# Mutating a nanobody against a Nocardiopsaceae regulatory protein

The target is a regulatory protein from Nocardiopsaceae.

Target sequence: MRSIPVDTSQMVFIAAGSPRPKVKDRQTGEIKYNADGSPMWQLKVLAQVEDNDAETLLVSFPATNAITARLGTPLTVQGLTAIPWETNGRHGVAFSASSIAPLDLRRAAE

Starting nanobody: QLQLVETGGGLVKPGGSLRLSCVVSGFPVSTAVMAWVRQAPGKELEWVSTILTRDGLMYYEDSVRGRFTISTDNAKNTLYLQMSSLKPEDTAVYYCARIVPSRRGTGTTFDPWGQGTQVTVSS

Predicted starting complex, target first:
């Protein structure tokens, strides 16, 4: 299995939707869980690299509870990885993160 | 040096309008991701609006949507917040800020911040 770390040092992340539970099986609707027992979520994220056009990513991440992500708010994203996949002649890239959280505004007062 | 300077605050009656300006130095606003954030007396900071200027995407906190408009004038390197239908609840110090990548590689932060401009909505 190949998992590619993404260098986020030049990336800005903005919430582009609301978090939704990630399902393990489309037919049963069963929720996917992380190895630590936390539910998995998916969130649309606008990612801007340097001064380029922003792109929408669909990012999977574990969280005990739904995070509060208001459309257009900045996000902290940790441990972003890209996971290439190929199934039945189709291919793409999935994204996952160790955590996603709203940016803590209290530091901005400094 | 990067600098943001807010102006345009003041005292206004409920239902009134103000336009806040944020003059940007040291980077082009035309490709920046910018935000307005406010702090009411005794309250925590509250996100108000974001603009991804290059993409022409604008977002607003629910309580201000339809009343506030974020925009830029790229020729003047200036960010604006047009506020209308002002309410006493809008009383706060308003800050502009640039949204940038975190140096620790964990995502996003604000750098720089403006000094703030006071908006007071009162009879």
């Amino acid at each position: 299995m190949r998992s590619i770390p993404v260098d986020t040092s030049q990336m800005v992340f903005i919430a582009a939707g609301s978090p939704r539970p990630k399902v393990k099986d489309r037919q049963t609707g069963e929720i996917k869980y992380n190895a630590d027992g936390s539910p998995m979520w998916q969130l649309k994220v606008l990612a801007q690299v340097e001064d380029n056009d922003a792109e929408t990513l669909l990012v999977s991440f574990p969280a005990t509870n739904a995070i509060t992500a208001r459309l257009g708010t900045p996000l902290t994203v940790q441990g972003l990885t890209a996971i290439p996949w190929e199934t039945n002649g189709r291919h793409g890239v999935a994204f996952s993160a160790s955590s996603i959280a709203p940016l803590d505004l209290r530091r901005a007062a400094e | 040096q990067l600098q943001l300077v807010e102006t345009g605050g003041g005292l206004v009656k409920p239902g009134g309008s103000l336009r806040l300006s944020c003059v940007v130095s040291g980077f082009p606003v035309s490709t920046a991701v910018m935000a307005w954030v406010r702090q009411a007396p005794g309250k925590e900071l509250e996100w108000v609006s974001t603009i991804l200027t290059r993409d022409g995407l604008m977002y607003y906190e629910d309580s201000v949507r339809g009343r506030f408009t974020i925009s830029t004038d790229n020729a003047k390197n200036t960010l604006y917040l047009q506020m209308s239908s002002l309410k006493p609840e809008d009383t706060a110090v308003y800050y502009c800020a640039r949204i940038v990548p975190s140096r620790r590689g964990t995502g996003t932060t604000f750098d720089p911040w403006g000094q703030g401009t006071q908006v007071t909505v009162s009879s």

All structures and outcomes below are computed predictions, and none has been checked by experiment.

## 1. D55Q/I99F

Binder D55, in CDR2, hydrogen-bonds to the backbone of target A54 but sits near the negative charge of target D53. In CDR3, I99 rests against target I14 and P74.

Predicted affinity rises, and this mutant becomes the current lead. Q55 keeps the hydrogen bond and lies against target D53, while F99 reaches target V12 and T73 as well. Relief of charge repulsion and wider nonpolar coverage are both plausible reasons, but their shares cannot be separated.

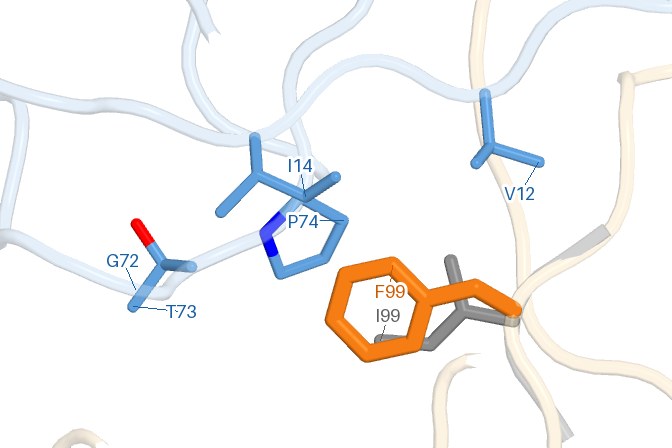
I99F beside target V12, I14, T73 and P74, with the old side chain in gray, the new one in orange and target residues in blue. Each close-up shows one of several predicted models, with close polar atoms joined by dashes; the discussion ignores those that don't recur across predictions.

## 2. T31H/P101Y

CDR1 residue T31 hydrogen-bonds to target D51 and, through its backbone, to target Q48. P101 in CDR3 lies along the target stretch from S9 to V12.

The pair is predicted to be severely damaging. H31 still touches D51 but without the hydrogen bond, and Y101 meets only target T8 and S9. Binder T106 also loses its backbone bond to target V77, which suggests that the rigid proline helps shape CDR3.

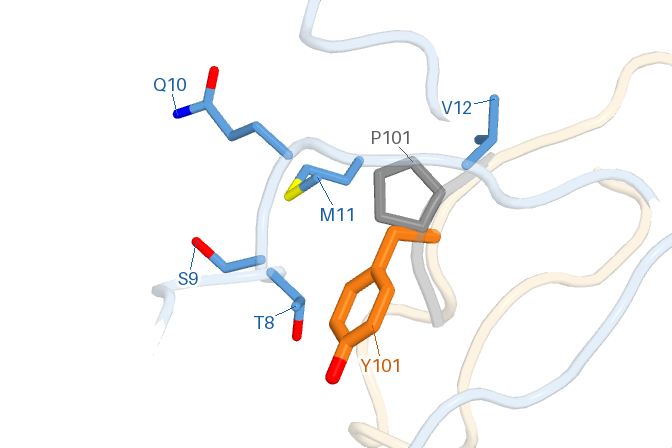
P101Y against the target stretch from T8 to V12.

## 3. V33D/Y59I

V33 in CDR1 just grazes target V12, I14 and Q48, while the ring of Y59 in CDR2 covers target L71 and G72.

This mutant is far inferior by the score. The model cannot place it reliably, so there are no new contacts to interpret. A carboxylate next to nonpolar side chains may be costly to strip of water, and isoleucine may be a poor substitute for a flat ring.

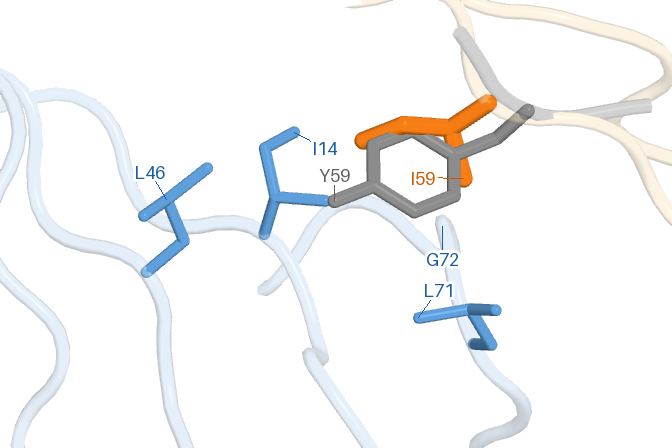
Y59I near target I14, L46, L71 and G72.

## 4. L52W/F99G

L52 in CDR2 makes only light contact with target I14, L46 and A54. Binder F99 sits on target V12, I14, T73 and P74.

Predicted affinity falls steeply, and no dependable bound structure emerges. Glycine probably leaves the nonpolar patch uncovered and loosens CDR3, while tryptophan may need more room than position 52 offers.

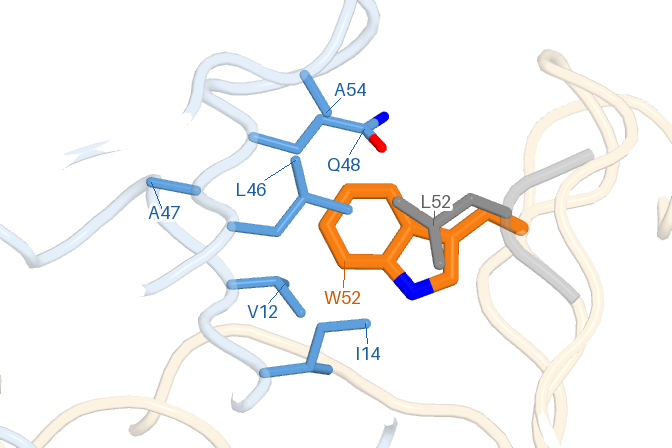
L52W among target V12, I14, L46, Q48 and A54.

## 5. L52D/G105R

Here L52, at the edge of target I14, L46 and A54, becomes acidic. G105 in CDR3, which brushes target T8 and V77, becomes arginine.

The mutant is predicted to bind much more weakly, and its position on the target is uncertain. A charge beside I14 and L46 could be responsible, as could the loss of glycine's flexibility in the loop.

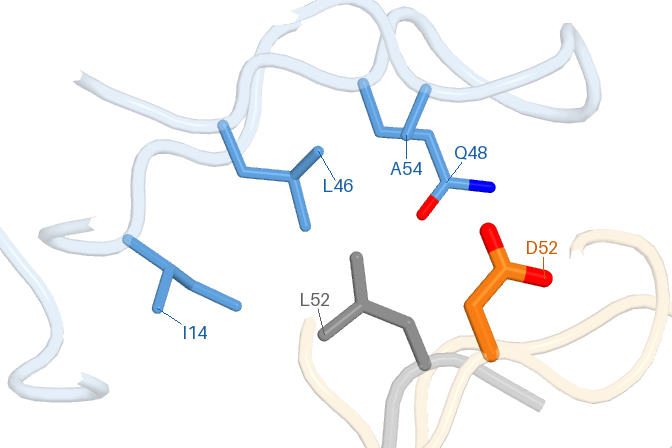
L52D with target I14, L46, Q48 and A54.

## 6. L52Y/Q55F

Both mutations put aromatic rings into CDR2. L52 skims target I14, L46 and A54, and Q55 contacts target D53 and A54, hydrogen-bonding to the latter's backbone.

By the score, the result is far inferior to the current lead. Without a trustworthy complex, the explanation rests on chemistry: a phenylalanine side chain cannot replace glutamine's hydrogen bond, and the added rings may crowd the loop.

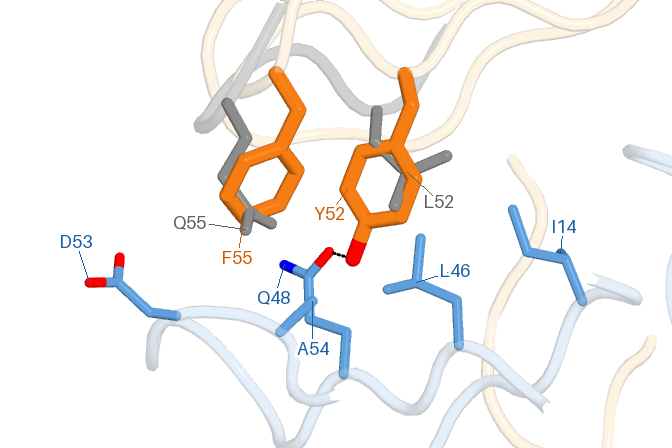
L52Y and Q55F near target I14, L46, Q48, D53 and A54.

## 7. P101A/T108D

In CDR3, P101 follows target S9 through V12. Binder T108 touches target V12 and P74 and hydrogen-bonds to the backbone of target F13 and L75.

These changes are predicted to be damaging. A101 retains only S9 and Q10, D108 has no lasting contact, and binder T106 lets go of target V77 and Q78. Aspartate cannot donate a side-chain hydrogen bond as threonine does, which may help explain why this part of the loop disengages.

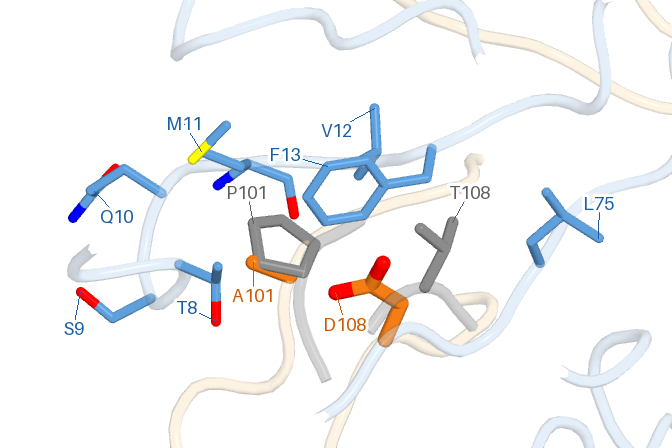
P101A and T108D beside target T8 through F13 and L75.

## 8. G107N/T108M

G107 in CDR3 lies loosely by target M11, F13 and L75 through V77. Its neighbor T108 bonds to the target backbone at F13 and L75.

Predicted affinity falls. N107 only grazes target T76 and Q78, while M108 rests on target V12, F13 and P74 without the hydrogen bonds. The backbone bond from binder T106 to target V77 goes too. Nonpolar contact apparently does not make up for lost bonds to these strands.

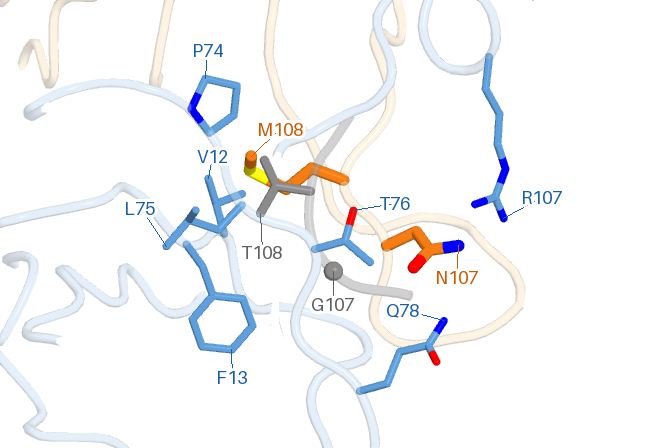
G107N and T108M with target V12, F13, P74, L75, T76 and Q78.

## 9. Q55W/T109W

Binder Q55 lies against target D53 and bonds to the backbone of target A54. T109 in CDR3 hardly reaches target L103 and A108.

Much weaker binding is predicted, and the nanobody shifts on the target. W109 gains contact with target P74, L103 and L105, but W55 lacks the hydrogen bond, and framework E44 loses its salt bridge to target R106. The bulky rings may fit only by displacing the rest of the interface.

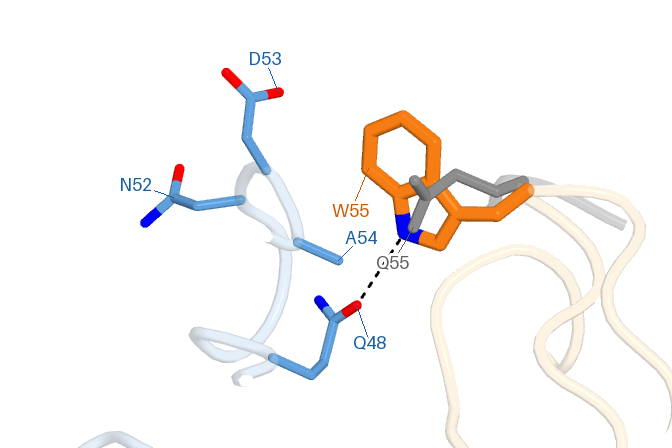
Q55W beside target Q48, N52, D53 and A54.

## 10. R54Y/G105A

R54 in CDR2 forms a salt bridge with target D53, touches target N52 and hydrogen-bonds to the backbone of target D51. Binder G105 has only marginal contact with target T8 and V77.

The mutant is inferior by the score. Y54 merely brushes N52, A105 finds no steady partner, and binder Q55 trades its bond to target A54 for one to target Q48. Losing the positive charge that complements this acidic loop is a likely cost.

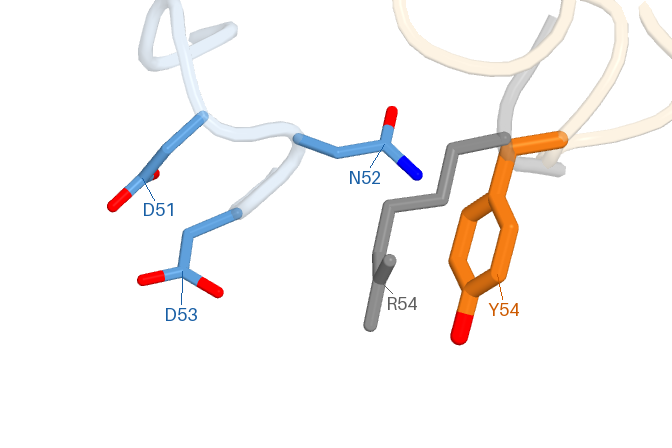
R54Y facing target D51, N52 and D53.

## 11. T50V/L57F

Within CDR2, T50 hydrogen-bonds to the backbone of target G72, and L57 sits at the fringe of target L46.

This combination is predicted to be strongly damaging. V50 only skims target I14 and G72, and F57 makes no stable contact. Valine has nearly threonine's shape without its hydroxyl, so the missing hydrogen bond is a natural suspect, although L57F may contribute.

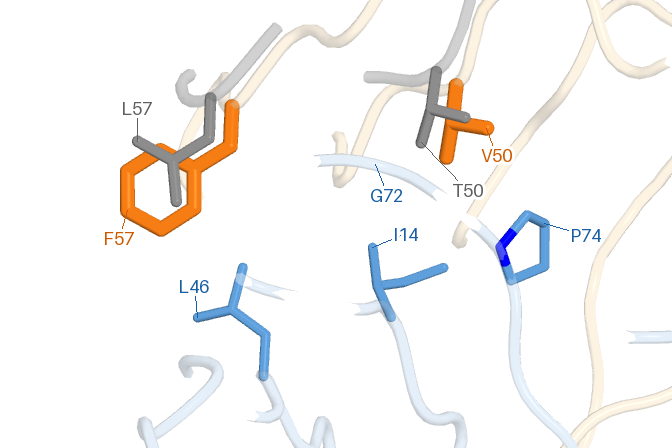
T50V and L57F near target I14, L46, G72 and P74.

## 12. T106I/F110M

T106 in CDR3 pairs backbone to backbone with target V77 and leans on target Q78. Further along the loop, F110 covers target P74, L103 and L105.

The mutant is predicted to bind more tightly, so both mutations join the current lead. I106 keeps threonine's contacts, while M110 settles on L103 alone. The contacts do not explain the gain, though isoleucine's preference for an extended backbone may suit the pairing with V77.

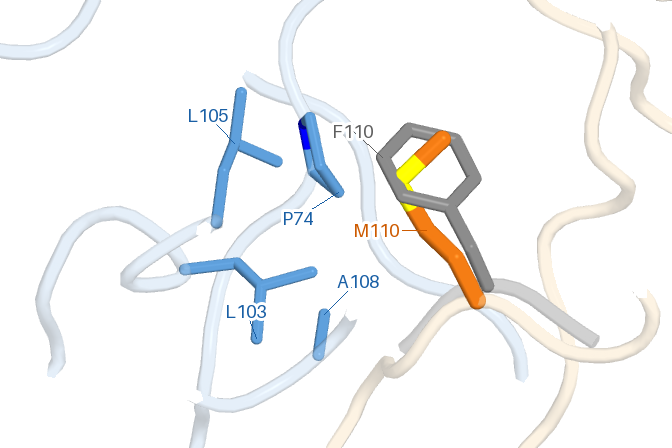
F110M with target P74, L103, L105 and A108.

## 13. F99I/T108S

Binder F99, now on target V12, I14 and P74, returns to isoleucine. Binder T108, which touches target P74 and bonds to the backbone of target F13 and L75, loses a methyl group.

The pair is predicted to be advantageous and is carried into the current lead. S108 preserves the hydrogen bonds, and I99 contacts I14 and P74. Binder V33 now meets target V12, and binder M110 reaches P74. Smaller side chains may let their neighbors settle closer, but neither mutation can be credited alone.

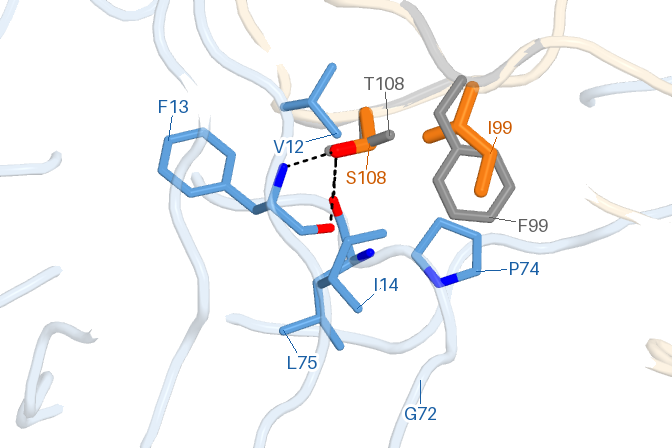
F99I and T108S among target V12, F13, I14, P74 and L75.

## 14. I99L/P101I

Both CDR3 positions stay nonpolar. Beforehand, I99 rests on target I14 and P74, and P101 runs along target S9 through V12.

Predicted affinity falls sharply. L99 exchanges I14 for target V12, while I101 touches the same residues as proline. Hydrogen bonds vanish between binder G107 and target V77 and between framework W113 and target A108. This hints that loop shape matters even when local contacts survive.

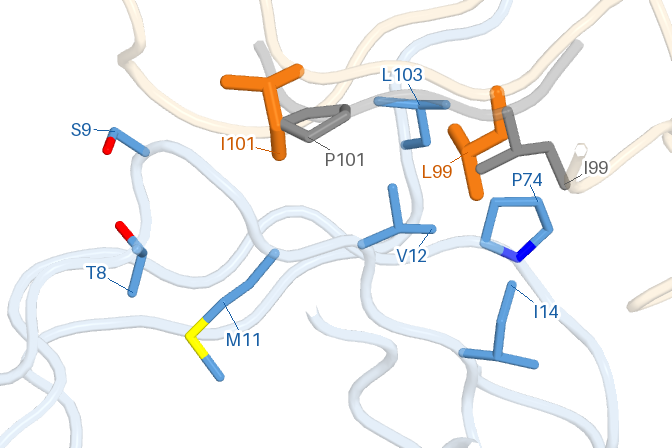
I99L and P101I beside target S9, M11, V12, I14 and P74.

## 15. R54V/G107Y

Binder R54 engages the target loop from D51 to D53, including the salt bridge. In the current lead, binder G107 shares a backbone hydrogen bond with target V77.

By the score, this mutant is greatly inferior. V54 simply touches D51, and Y107 lies on target T76, with neither Y107 nor binder I106 bonded to V77. The likely costs are the lost charge pairing and a side chain where the close backbone approach favors glycine.

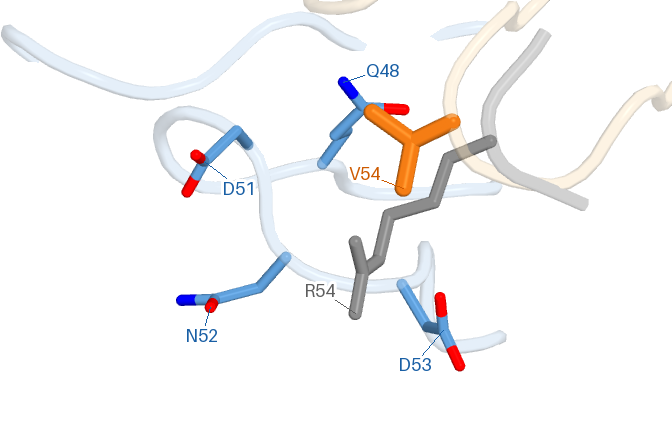
R54V near target Q48, D51, N52 and D53.

## 16. V33G/G107D

V33 in CDR1 contacts target V12, and G107 in CDR3 pairs with the backbone of target V77.

The mutations are predicted to be highly damaging. Neither new residue holds a contact, binder T31 loses its bond to target Q48, and binder R54 loses its salt bridge. Removing valine may leave a gap beneath CDR1, while aspartate probably disturbs the backbone pairing that glycine allows.

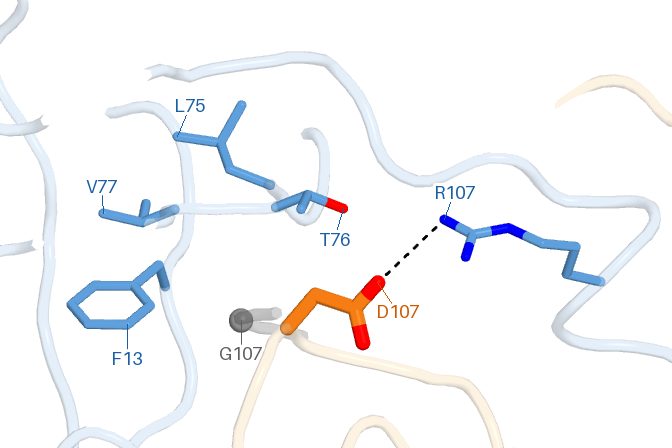
G107D with target F13, L75, T76, V77 and R107.

## 17. T31Y/T50Q

Binder T31 hydrogen-bonds to target Q48 and D51, and binder T50 to the backbone of target G72.

There is a large fall in predicted affinity, and the model settles on no convincing complex. Both replacements can form hydrogen bonds, but they are probably too long to make them from where the threonines sit.

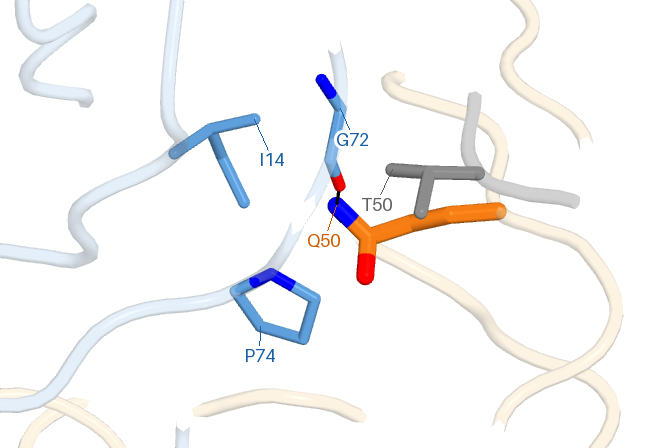
T50Q beside target I14, G72 and P74.

## 18. L52Q/T109Y

Both original binder residues are only lightly engaged, L52 with target I14, Q48 and A54, and T109 with target L103 and A108.

The mutant is predicted to bind far more weakly. Q52 gains a hydrogen bond to target Q48, and Y109 one to the backbone of target E110. However, binder Y59 leaves target L46, and framework W113 releases target A108. New polar contacts, especially at a potentially mobile chain end, may be worth less than those they displace.

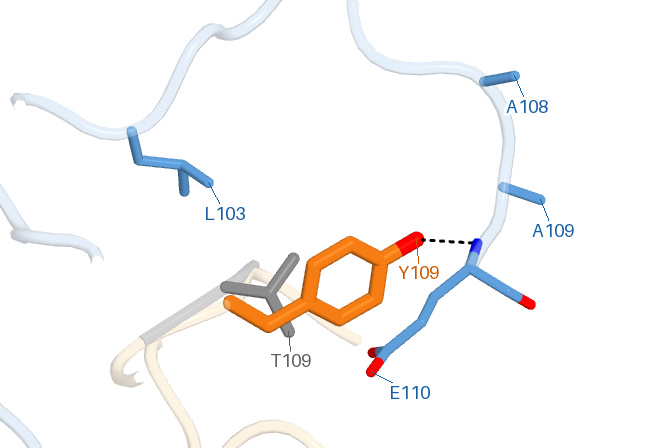
T109Y near target L103, A108, A109 and E110.

## 19. I99R/P101A

Binder I99 sits on nonpolar target I14 and P74, and binder P101 spans target S9 through V12.

This pair is far inferior by the score, leaving the current lead unchanged. R99 turns to target V12 and L103 and bonds to the backbone of target F13, while A101 keeps only target Q10 and M11. Binder T31, T50 and I106 lose their bonds to target Q48, G72 and V77, respectively. A charge in the nonpolar patch and a less constrained loop could both spread the disruption.

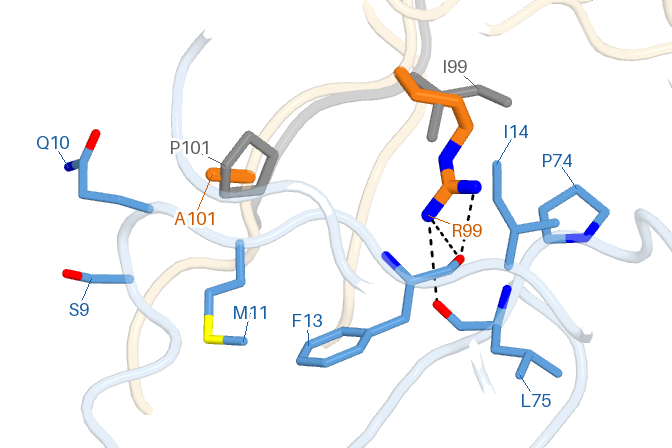
I99R and P101A with target S9, Q10, M11, F13, I14 and P74.

## The best design and what the predictions favor

The best design is mutant 13, which differs from the start by D55Q/T106I/T108S/F110M. It is predicted to bind much more tightly than the starting nanobody, and its interface is modelled with confidence.

Final sequence: QLQLVETGGGLVKPGGSLRLSCVVSGFPVSTAVMAWVRQAPGKELEWVSTILTRQGLMYYEDSVRGRFTISTDNAKNTLYLQMSSLKPEDTAVYYCARIVPSRRGIGSTMDPWGQGTQVTVSS

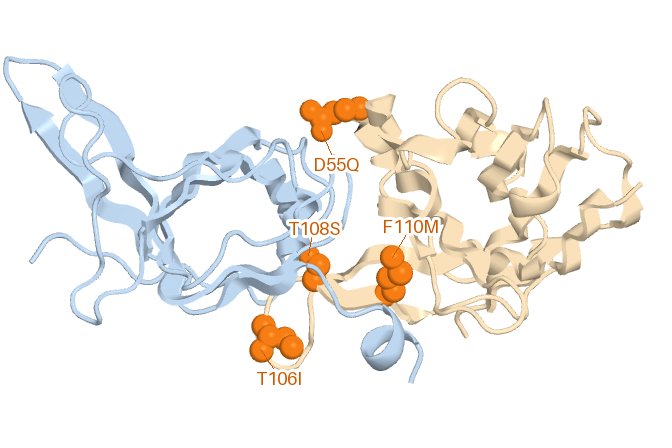
The final complex, with the target in pale blue, the binder in pale orange and side chains that differ from the start as orange spheres.

The predictions favor a CDR3 that lies close along the target's strands. Binder I106 and G107 pair with the backbone of target V77, and a small hydroxyl side chain at binder 108 suits the backbone of target F13 and L75. Proline is preferred at binder 101. Nonpolar side chains complete this region, with isoleucine or phenylalanine at 99 on target I14 and P74, valine at 33 on target V12, and methionine at 110 by target P74 and L105.

At the target's acidic D51 to D53 loop, the favored binder residues are T31, positively charged R54 and neutral, polar Q55. Binder T50 supplies a short hydrogen-bonding side chain at target G72, flanked by the rings of binder W47 and Y59, while framework L45 and W113 hold the target's final helix.

Because the mutations come in pairs, each single-position preference is an inference. With that caveat, the predictions argue against charges beside the nonpolar patch, large rings at binder 31, 52, 55 or 109, replacing binder L52, P101 or G107, and giving up hydrogen bonds to the target backbone in exchange for extra bulk.